# A nanobody against a bacterial peptidase A2 domain, mutation by mutation

Let's begin with the surface our nanobody covered: an exposed strand edge, a hydrophobic patch beside it, and the neighboring loops of a bacterial peptidase A2 domain-containing protein. Every structure here was predicted, and every effect on binding was computed from those models rather than measured.

Here is the target: MGQFRVDLILHPRNGRAARTMEALVDTGAAYTIVPQPVLESLGCEPLRSQRVVLADGRIEEWSVTQMDVECEGRRATTPILMGPATAQALLGATTLEELGLGIDPLNRRLVPVDLHLA

And the starting nanobody: DVQLVESGGGLVQPGGSLRLSCVASGFTFSSYAMGWVRQAPGKGLEWVSDILVNGATAYADSVKGRFAISRDNAKNTLYLQMNRLKPEDTAVYYCARHSGGGNVLIIDDLEIAGQGTQVTVSS

A model of the two together, with the target as the first chain:
């Protein structure tokens, strides 16, 4: 996987201060994952329930919310899986695409891909 | 473009077995989690089973213990072994690709691209 971490800034809509947290870049995850207590502290509400399959094959039901996030100076609105309190924060493929960012695997960093159409 | 070709369906008596196959093309098969869904006549799609990139498997309660999902990445082929079939298993079965191959899959995030294969279990 060649995994690496980045700072993810979470921007609440409601005048609360933005929160920075470290997230593991994981293009294998469709949605960004943030622990639910973090999202609740920022005023995020569950918008729907979603069944998920975990790496060990177990099925759980998690909530999905939506908020603005910022990474590498780029900001976008993105769906977020509200993981359990112990979940590792993950920056997923949908959010990377929305931010216009790709992975440089040799240097383990994010790079701009704003005009990358295919 | 994603292409999925299902086969192996047919008419079988209750208690019988069938093995479904799905040949994939148009994407890097080994990089995606894959699954099976089915549609009984007049009903919506029902999730049946997933197999993750790491090989872990998950099943709907209605098929657990009777069905086994597997894949052969060298042949770009997904399989579903169906044992102890019941009339309730009668459906068109579709092979489906998840949007990603990660460690947390959204069950309903499945792309169907084929015509499916009919399984009929008749008493």
């Amino acid at each position: 996987m060649g995994q690496f971490r980045v700072d993810l800034i979470l921007h609440p809509r409601n005048g609360r201060a933005a929160r920075t947290m470290e997230a593991l870049v994981d293009t294998g995850a469709a949605y960004t994952i943030v622990p639910q207590p973090v999202l609740e502290s920022l005023g995020c509400e569950p918008l729907r329930s979603q069944r998920v399959v975990l790496a060990d094959g177990r099925i759980e039901e998690w909530s999905v919310t939506q908020m603005d996030v910022e990474c590498e100076g780029r900001r976008a609105t993105t769906p977020i899986l509200m993981g359990p309190a112990t979940a590792q924060a993950l920056l997923g493929a949908t959010t990377l695409e929305e931010l216009g960012l790709g992975i440089d695997p040799l240097n383990r960093r994010l790079v701009p891909v704003d005009l990358h159409l295919a | 473009d994603v292409q999925l070709v299902e086969s192996g369906g047919g008419l079988v008596q209750p208690g019988g077995s069938l093995r479904l196959s799905c040949v994939a093309s148009g994407f890097t098969f080994s990089s995606y989690a894959m699954g099976w869904v089915r549609q009984a006549p007049g009903k919506g799609l029902e999730w049946v089973s997933d197999i993750l990139v790491n090989g872990a498997t998950a099943y709907a309660d209605s098929v657990k213990g009777r069905f086994a999902i597997s894949r052969d990445n060298a042949k770009n082929t997904l399989y579903l072994q169906m044992n102890r079939l019941k009339p309730e298993d009668t459906a068109v079965y579709y092979c489906a690709r998840h949007s990603g191959g990660g460690n947390v899959l959204i069950i309903d995030d499945l792309e169907i691209a084929g015509q499916g294969t009919q399984v009929t279990v008749s008493s």

Numbering runs sequentially along each chain, with no antibody scheme. The binder's third variable loop, CDR3, lay along the strand, where Asn103, Leu105 and Ile107 made backbone hydrogen bonds to target Ala55, Val53 and Arg51, respectively. Binder Val104 reached into the hydrophobic patch, while CDR2 and the nearby framework covered target Val53, Ala55 and Ile59. Each step mutated the current lead, the best binder so far.

## Step 1: Asp50Phe + Asn54Phe + Asp109Val

The predicted effect of Asp50Phe + Asn54Phe + Asp109Val was negative. Binder Asn54 had hydrogen-bonded to the backbone of target Ala55, which a phenylalanine side chain cannot do. That may have mattered, but the variant could not be placed reliably.

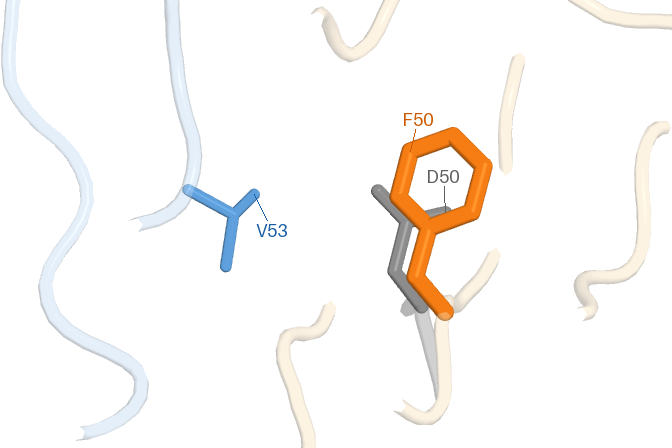
Asp50Phe near target Val53, with the old side chain gray, the new one orange and the target blue. These views use one predicted model apiece and draw its polar contacts as dashes; the discussion ignores those that don't recur across predictions.

## Step 2: Asp50Glu + Ala58Thr + Gly102Phe

Asp50Glu + Ala58Thr + Gly102Phe had a strongly negative predicted effect. Binder Ala58 had rested against target Val53, and Gly102 had shared a backbone hydrogen bond with target Gly28. Larger residues might have crowded these spots, though no trustworthy pose emerged to show it.

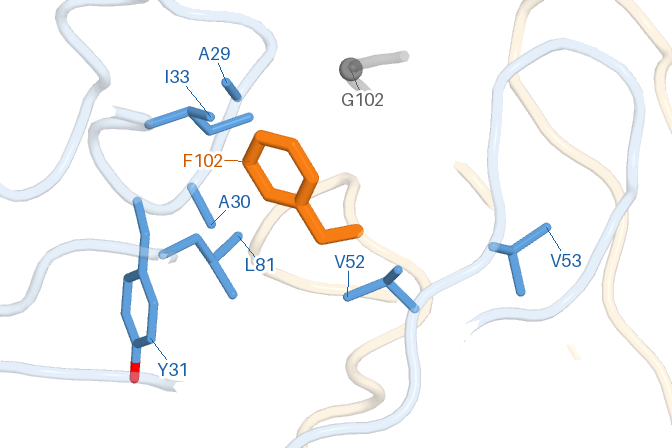
Gly102Phe, laid onto the earlier pose, with target residues including Ala29, Tyr31 and Ile33.

## Step 3: Tyr59Phe + Val104Ile + Leu105Asp

For Tyr59Phe + Val104Ile + Leu105Asp, the prediction was strongly negative. Binder Val104 had nestled among target Ile33, Val52, Leu54 and Trp62. Perhaps isoleucine overfilled that space, or aspartate put a charge too near target Val53; the uncertain pose left both possibilities open.

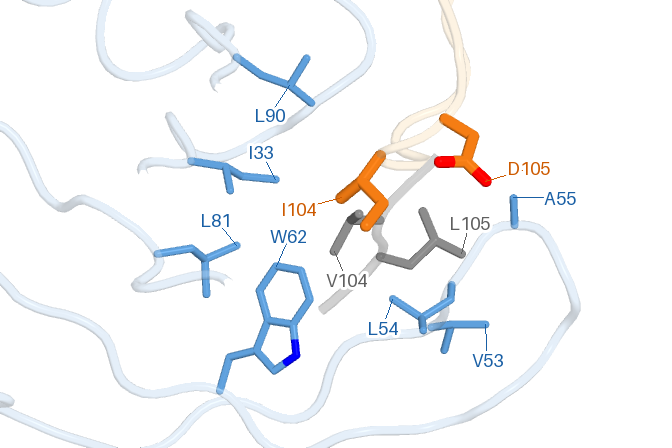
Val104Ile + Leu105Asp with target residues including Ile33, Val53, Leu54 and Trp62.

## Step 4: Thr57Leu + Asn103His

Thr57Leu + Asn103His came out negative in the prediction. Binder Asn103 had bonded to target Ala55 through its backbone, as histidine could in principle. With no dependable pose, the contacts did not explain the result.

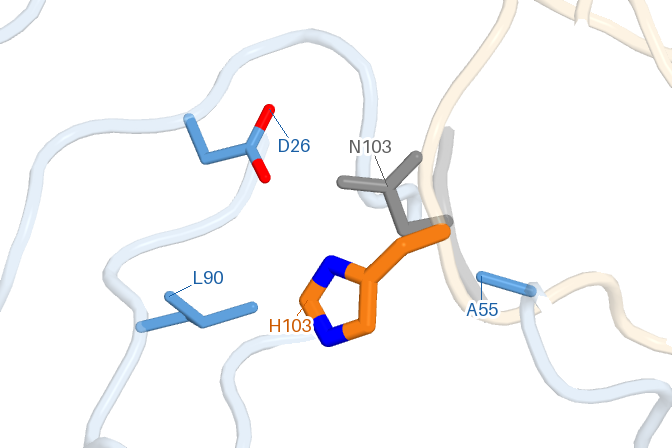
Asn103His with target Asp26, Ala55 and Leu90.

## Step 5: Gly101Lys

The predicted effect of Gly101Lys was neutral. Glycine had grazed target Gly28, and lysine found no lasting partner. Binder Gly102 lost its bond to target Gly28, and Val104 its contact with target Ile33, suggesting that neither was essential. The starting design remained the current lead.

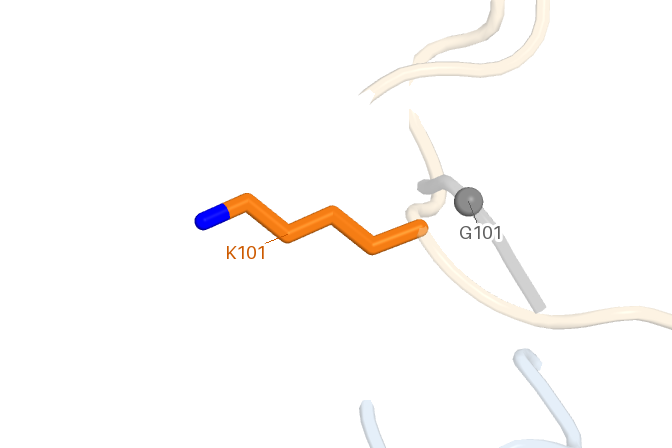
Gly101Lys, with the old binder laid onto the new pose.

## Step 6: Asp50Ser + Ser99Met + Ile106Pro

Asp50Ser + Ser99Met + Ile106Pro had a positive predicted effect and became the current lead. Proline kept isoleucine's packing against target Tyr31 and Gln50, methionine brushed target Ala30 and Thr94, and serine made no persistent contact. Binder Ile107, meanwhile, lost its packing against target Val53 and Ile59.

So where did the gain come from? Proline may have stiffened the loop, or removing aspartate's charge near hydrophobic target Val53 may have helped. The mutations arrived together, so we cannot single one out.

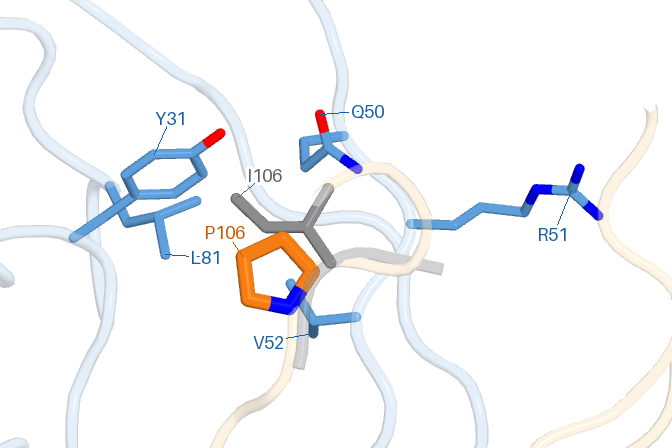
Ile106Pro with target residues including Tyr31, Gln50 and Val52.

## Step 7: Tyr59Arg

Tyr59Arg was neutral in the prediction and was not kept. Both side chains only skimmed target Ile59, which may be why trading an aromatic ring for a positive charge mattered so little.

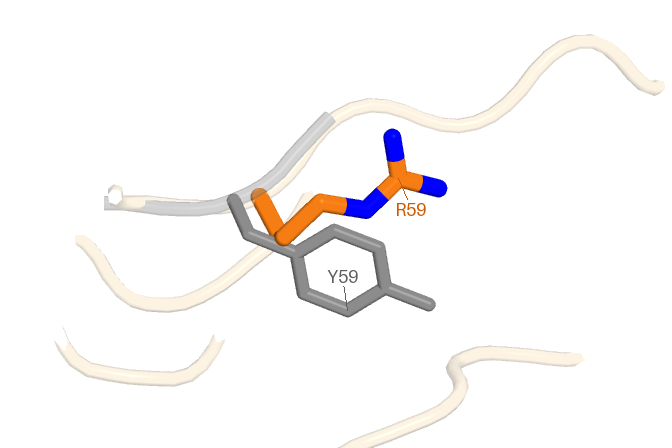
Tyr59Arg, with no target residue close enough to draw.

## Step 8: Leu105Ile

With Leu105Ile, the predicted effect was neutral, and leucine stayed. The backbone bond to target Val53 survived, as one might expect of a residue well suited to strands. Binder Ile107 regained contact with that valine, to no evident benefit.

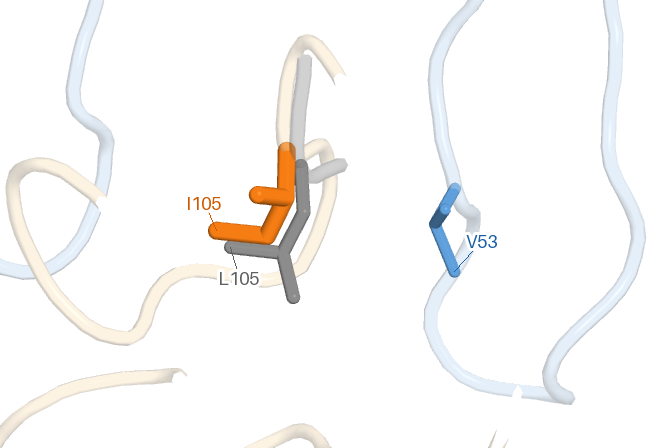
Leu105Ile beside target Val53.

## Step 9: Ser50Asp + Val53Ser + Met99Ser

Ser50Asp + Val53Ser + Met99Ser gave a negative predicted effect. Aspartate returned to the vicinity of target Val53, binder Leu52 lost its packing there, and position 99 no longer reached target Thr94. This hinted that proline was not the whole story of step 6, although the change to the binder's own Val53 clouded the comparison.

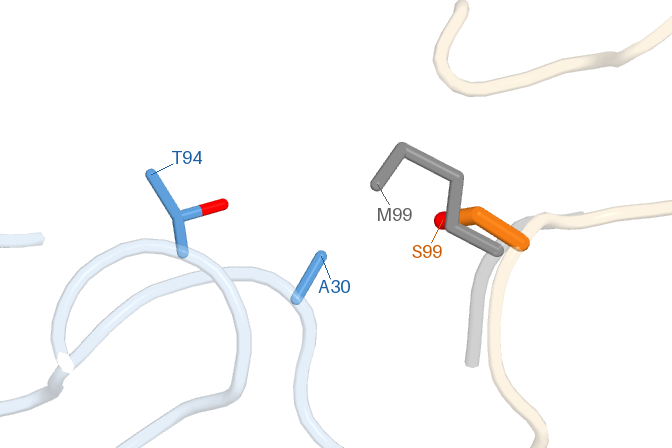
Met99Ser with target Ala30 and Thr94.

## Step 10: Leu105Tyr

The predicted effect of Leu105Tyr was positive, making it the current lead. Tyrosine preserved the backbone bond to target Val53 and also packed against that residue, while binder Pro106 gained contact with target Val52. A broad ring can cover an exposed valine, and this plausibly outweighed the loss of Gly102's bond to target Gly28 and Val104's contact with target Leu54.

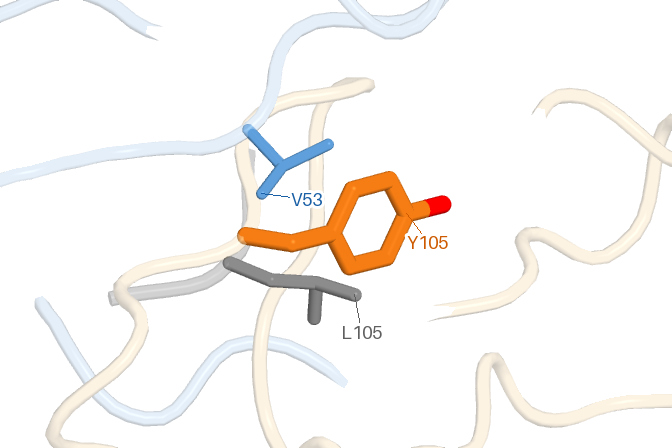
Leu105Tyr beside target Val53.

## Step 11: Gly100Asp + Pro106Ile + Ile107Leu

Gly100Asp + Pro106Ile + Ile107Leu was strongly negative in the prediction. Binder position 106 exchanged target Tyr31 and Val52 for Leu81, Asp108 lost its hydrogen bond to target Tyr31, and Ala56 and Ala58 lost their packing.

Notice that there were gains too: Asp100 made a backbone bond to target Gly28, Leu107 reached target Val53, and Asp108 formed a salt bridge with target Arg51. These apparently could not compensate.

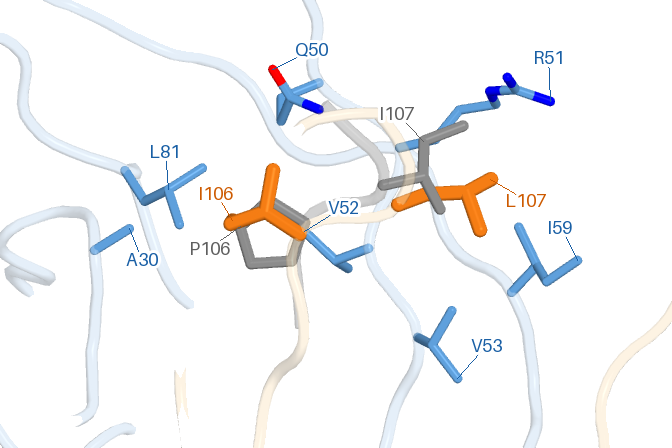
Pro106Ile + Ile107Leu with target residues including Gln50, Arg51, Val53 and Leu81.

## Step 12: Val53Thr + Tyr59Met

Val53Thr + Tyr59Met produced a positive predicted effect, and both mutations joined the current lead. Binder position 53 had no stable target contact before or after, and methionine, like tyrosine, only grazed target Ile59. The contacts left this gain unexplained.

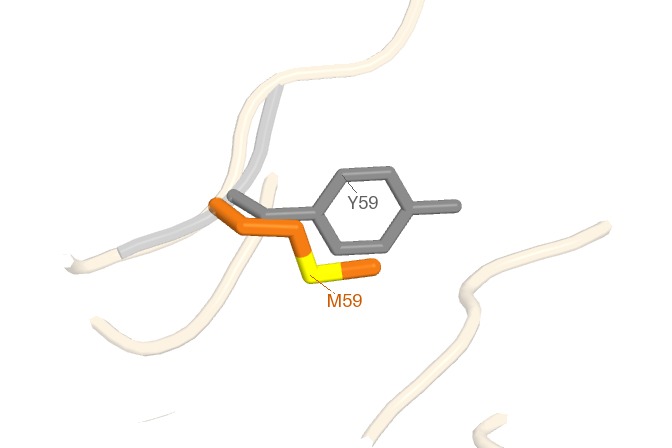
Tyr59Met, with no target residue close enough to draw.

## Step 13: Ala56Gly + Gly101Ser + Tyr105Val

For Ala56Gly + Gly101Ser + Tyr105Val, the predicted effect was strongly negative. The binder gave up the methyl group resting on target Asp56 and the ring covering target Val53. Lost packing was a reasonable suspect, but the complex could not be modelled with confidence.

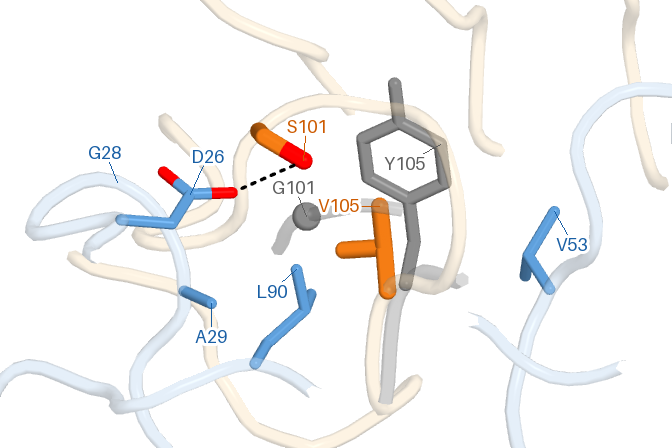
Gly101Ser + Tyr105Val with target residues including Asp26, Ala29, Val53 and Leu90.

## Step 14: Gly100Thr

Gly100Thr had a strongly negative predicted effect. Threonine lay against target Ala29 and Ala30, but glycine's backbone bond to target Gly28 disappeared, as did binder Asp109's packing against Ala30. Glycine may have let the loop settle here in a way that larger residues disturbed.

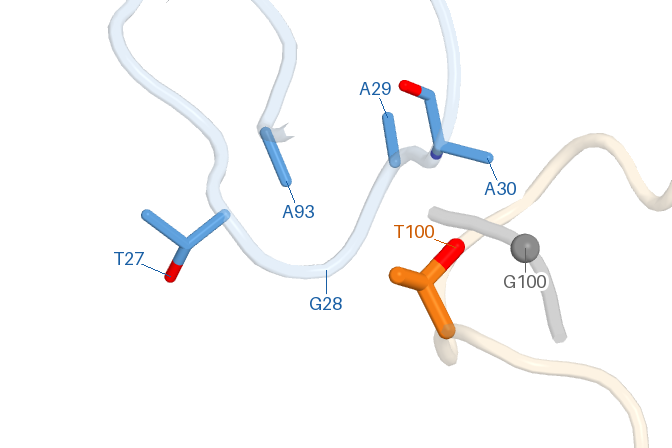
Gly100Thr, with the old binder laid onto the new pose, near target residues including Gly28, Ala29 and Ala30.

## Step 15: Val104Leu

The prediction for Val104Leu was strongly negative. Valine had fitted against target Val52 and Trp62; with leucine, no convincing pose emerged. Together with the isoleucine variant in step 3, this suggested a site sensitive to size and shape, where hydrophobicity alone was not enough.

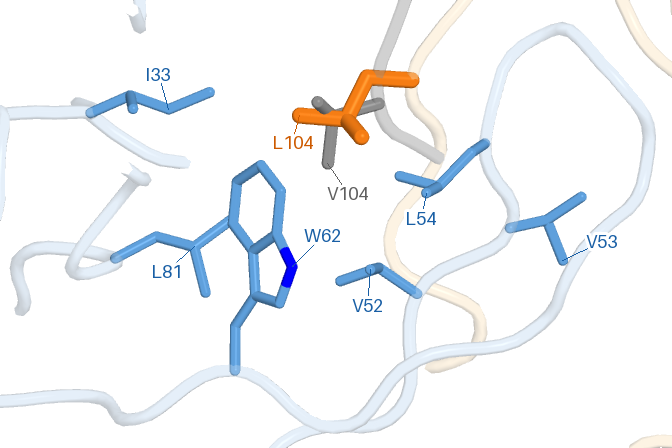
Val104Leu, laid onto the earlier pose, with target residues including Val52, Leu54 and Trp62.

## Step 16: Ala56His + Gly100Met

Ala56His + Gly100Met yielded a negative predicted effect. Histidine maintained the contact with target Asp56, but methionine lost the backbone bond to target Gly28. Despite new contacts elsewhere, binder Asp108 lost its hydrogen bonds to target Tyr31 and Gln50, and Asp109 again lost its packing. The resemblance to step 14 pointed tentatively to position 100.

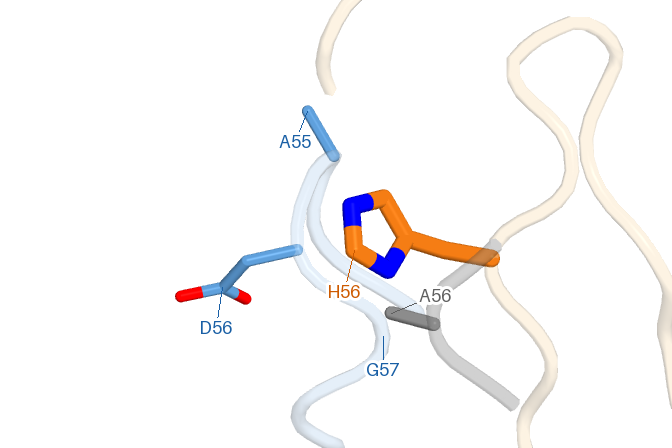
Ala56His with target Ala55, Asp56 and Gly57.

## Step 17: Leu52Ile + Gly102Tyr

The predicted effect of Leu52Ile + Gly102Tyr was negative. Isoleucine kept leucine's contact with target Val53 but lost Ala55. Tyrosine spread across target Gln3, Leu24, Gln88 and Leu90, whereas glycine had made only glancing contact. Either mutation could have been responsible, so added packing was no guarantee of improvement.

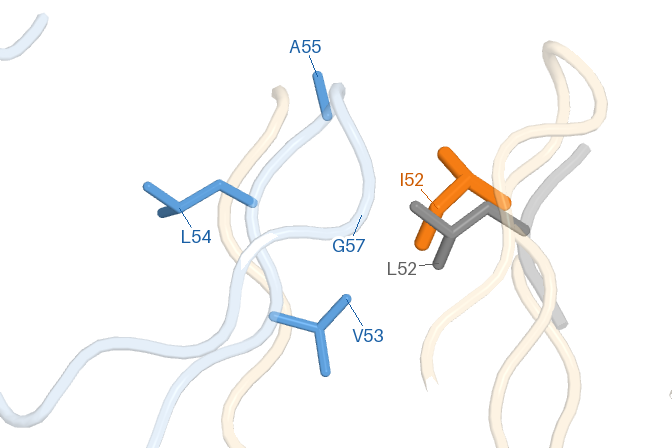
Leu52Ile with target Val53, Leu54, Ala55 and Gly57.

## The resulting design

The best design came from step 12 and carried Asp50Ser + Val53Thr + Tyr59Met + Ser99Met + Leu105Tyr + Ile106Pro. Relative to the start, the predicted effect was strongly positive, although confidence in the modelled interface was only moderate.

Its sequence was: DVQLVESGGGLVQPGGSLRLSCVASGFTFSSYAMGWVRQAPGKGLEWVSSILTNGATAMADSVKGRFAISRDNAKNTLYLQMNRLKPEDTAVYYCARHMGGGNVYPIDDLEIAGQGTQVTVSS

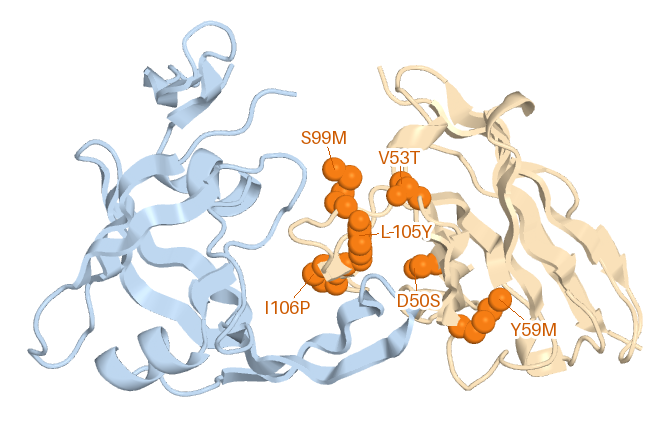
The whole final complex, with the target pale blue, the binder pale orange and the mutated side chains as orange spheres.

## What this target wants from a binder

The predictions favored a CDR3 whose backbone, at positions 103, 105 and 107, paired with target Ala55, Val53 and Arg51. Along it they preferred a compact valine at 104 against target Val52 and Trp62, and an aromatic tyrosine at 105 over target Val53. Proline at 106 belonged to the better designs, though it was never tested alone.

Around that core, the favored model had binder Gly100 hydrogen-bonded to target Gly28, Asp108 to target Tyr31 and Gln50, Asp109 to target Ala30, and Asn54 to target Ala55. Hydrophobic binder residues Trp47, Leu52 and Ala58 covered target Val53, Ala55 and Ile59.

The clearest things to avoid, by these predictions, were leucine at 104 and threonine at 100. More tentatively, they favored keeping glycine at both 100 and 102, an uncharged residue at 50, and something larger than valine or aspartate at 105.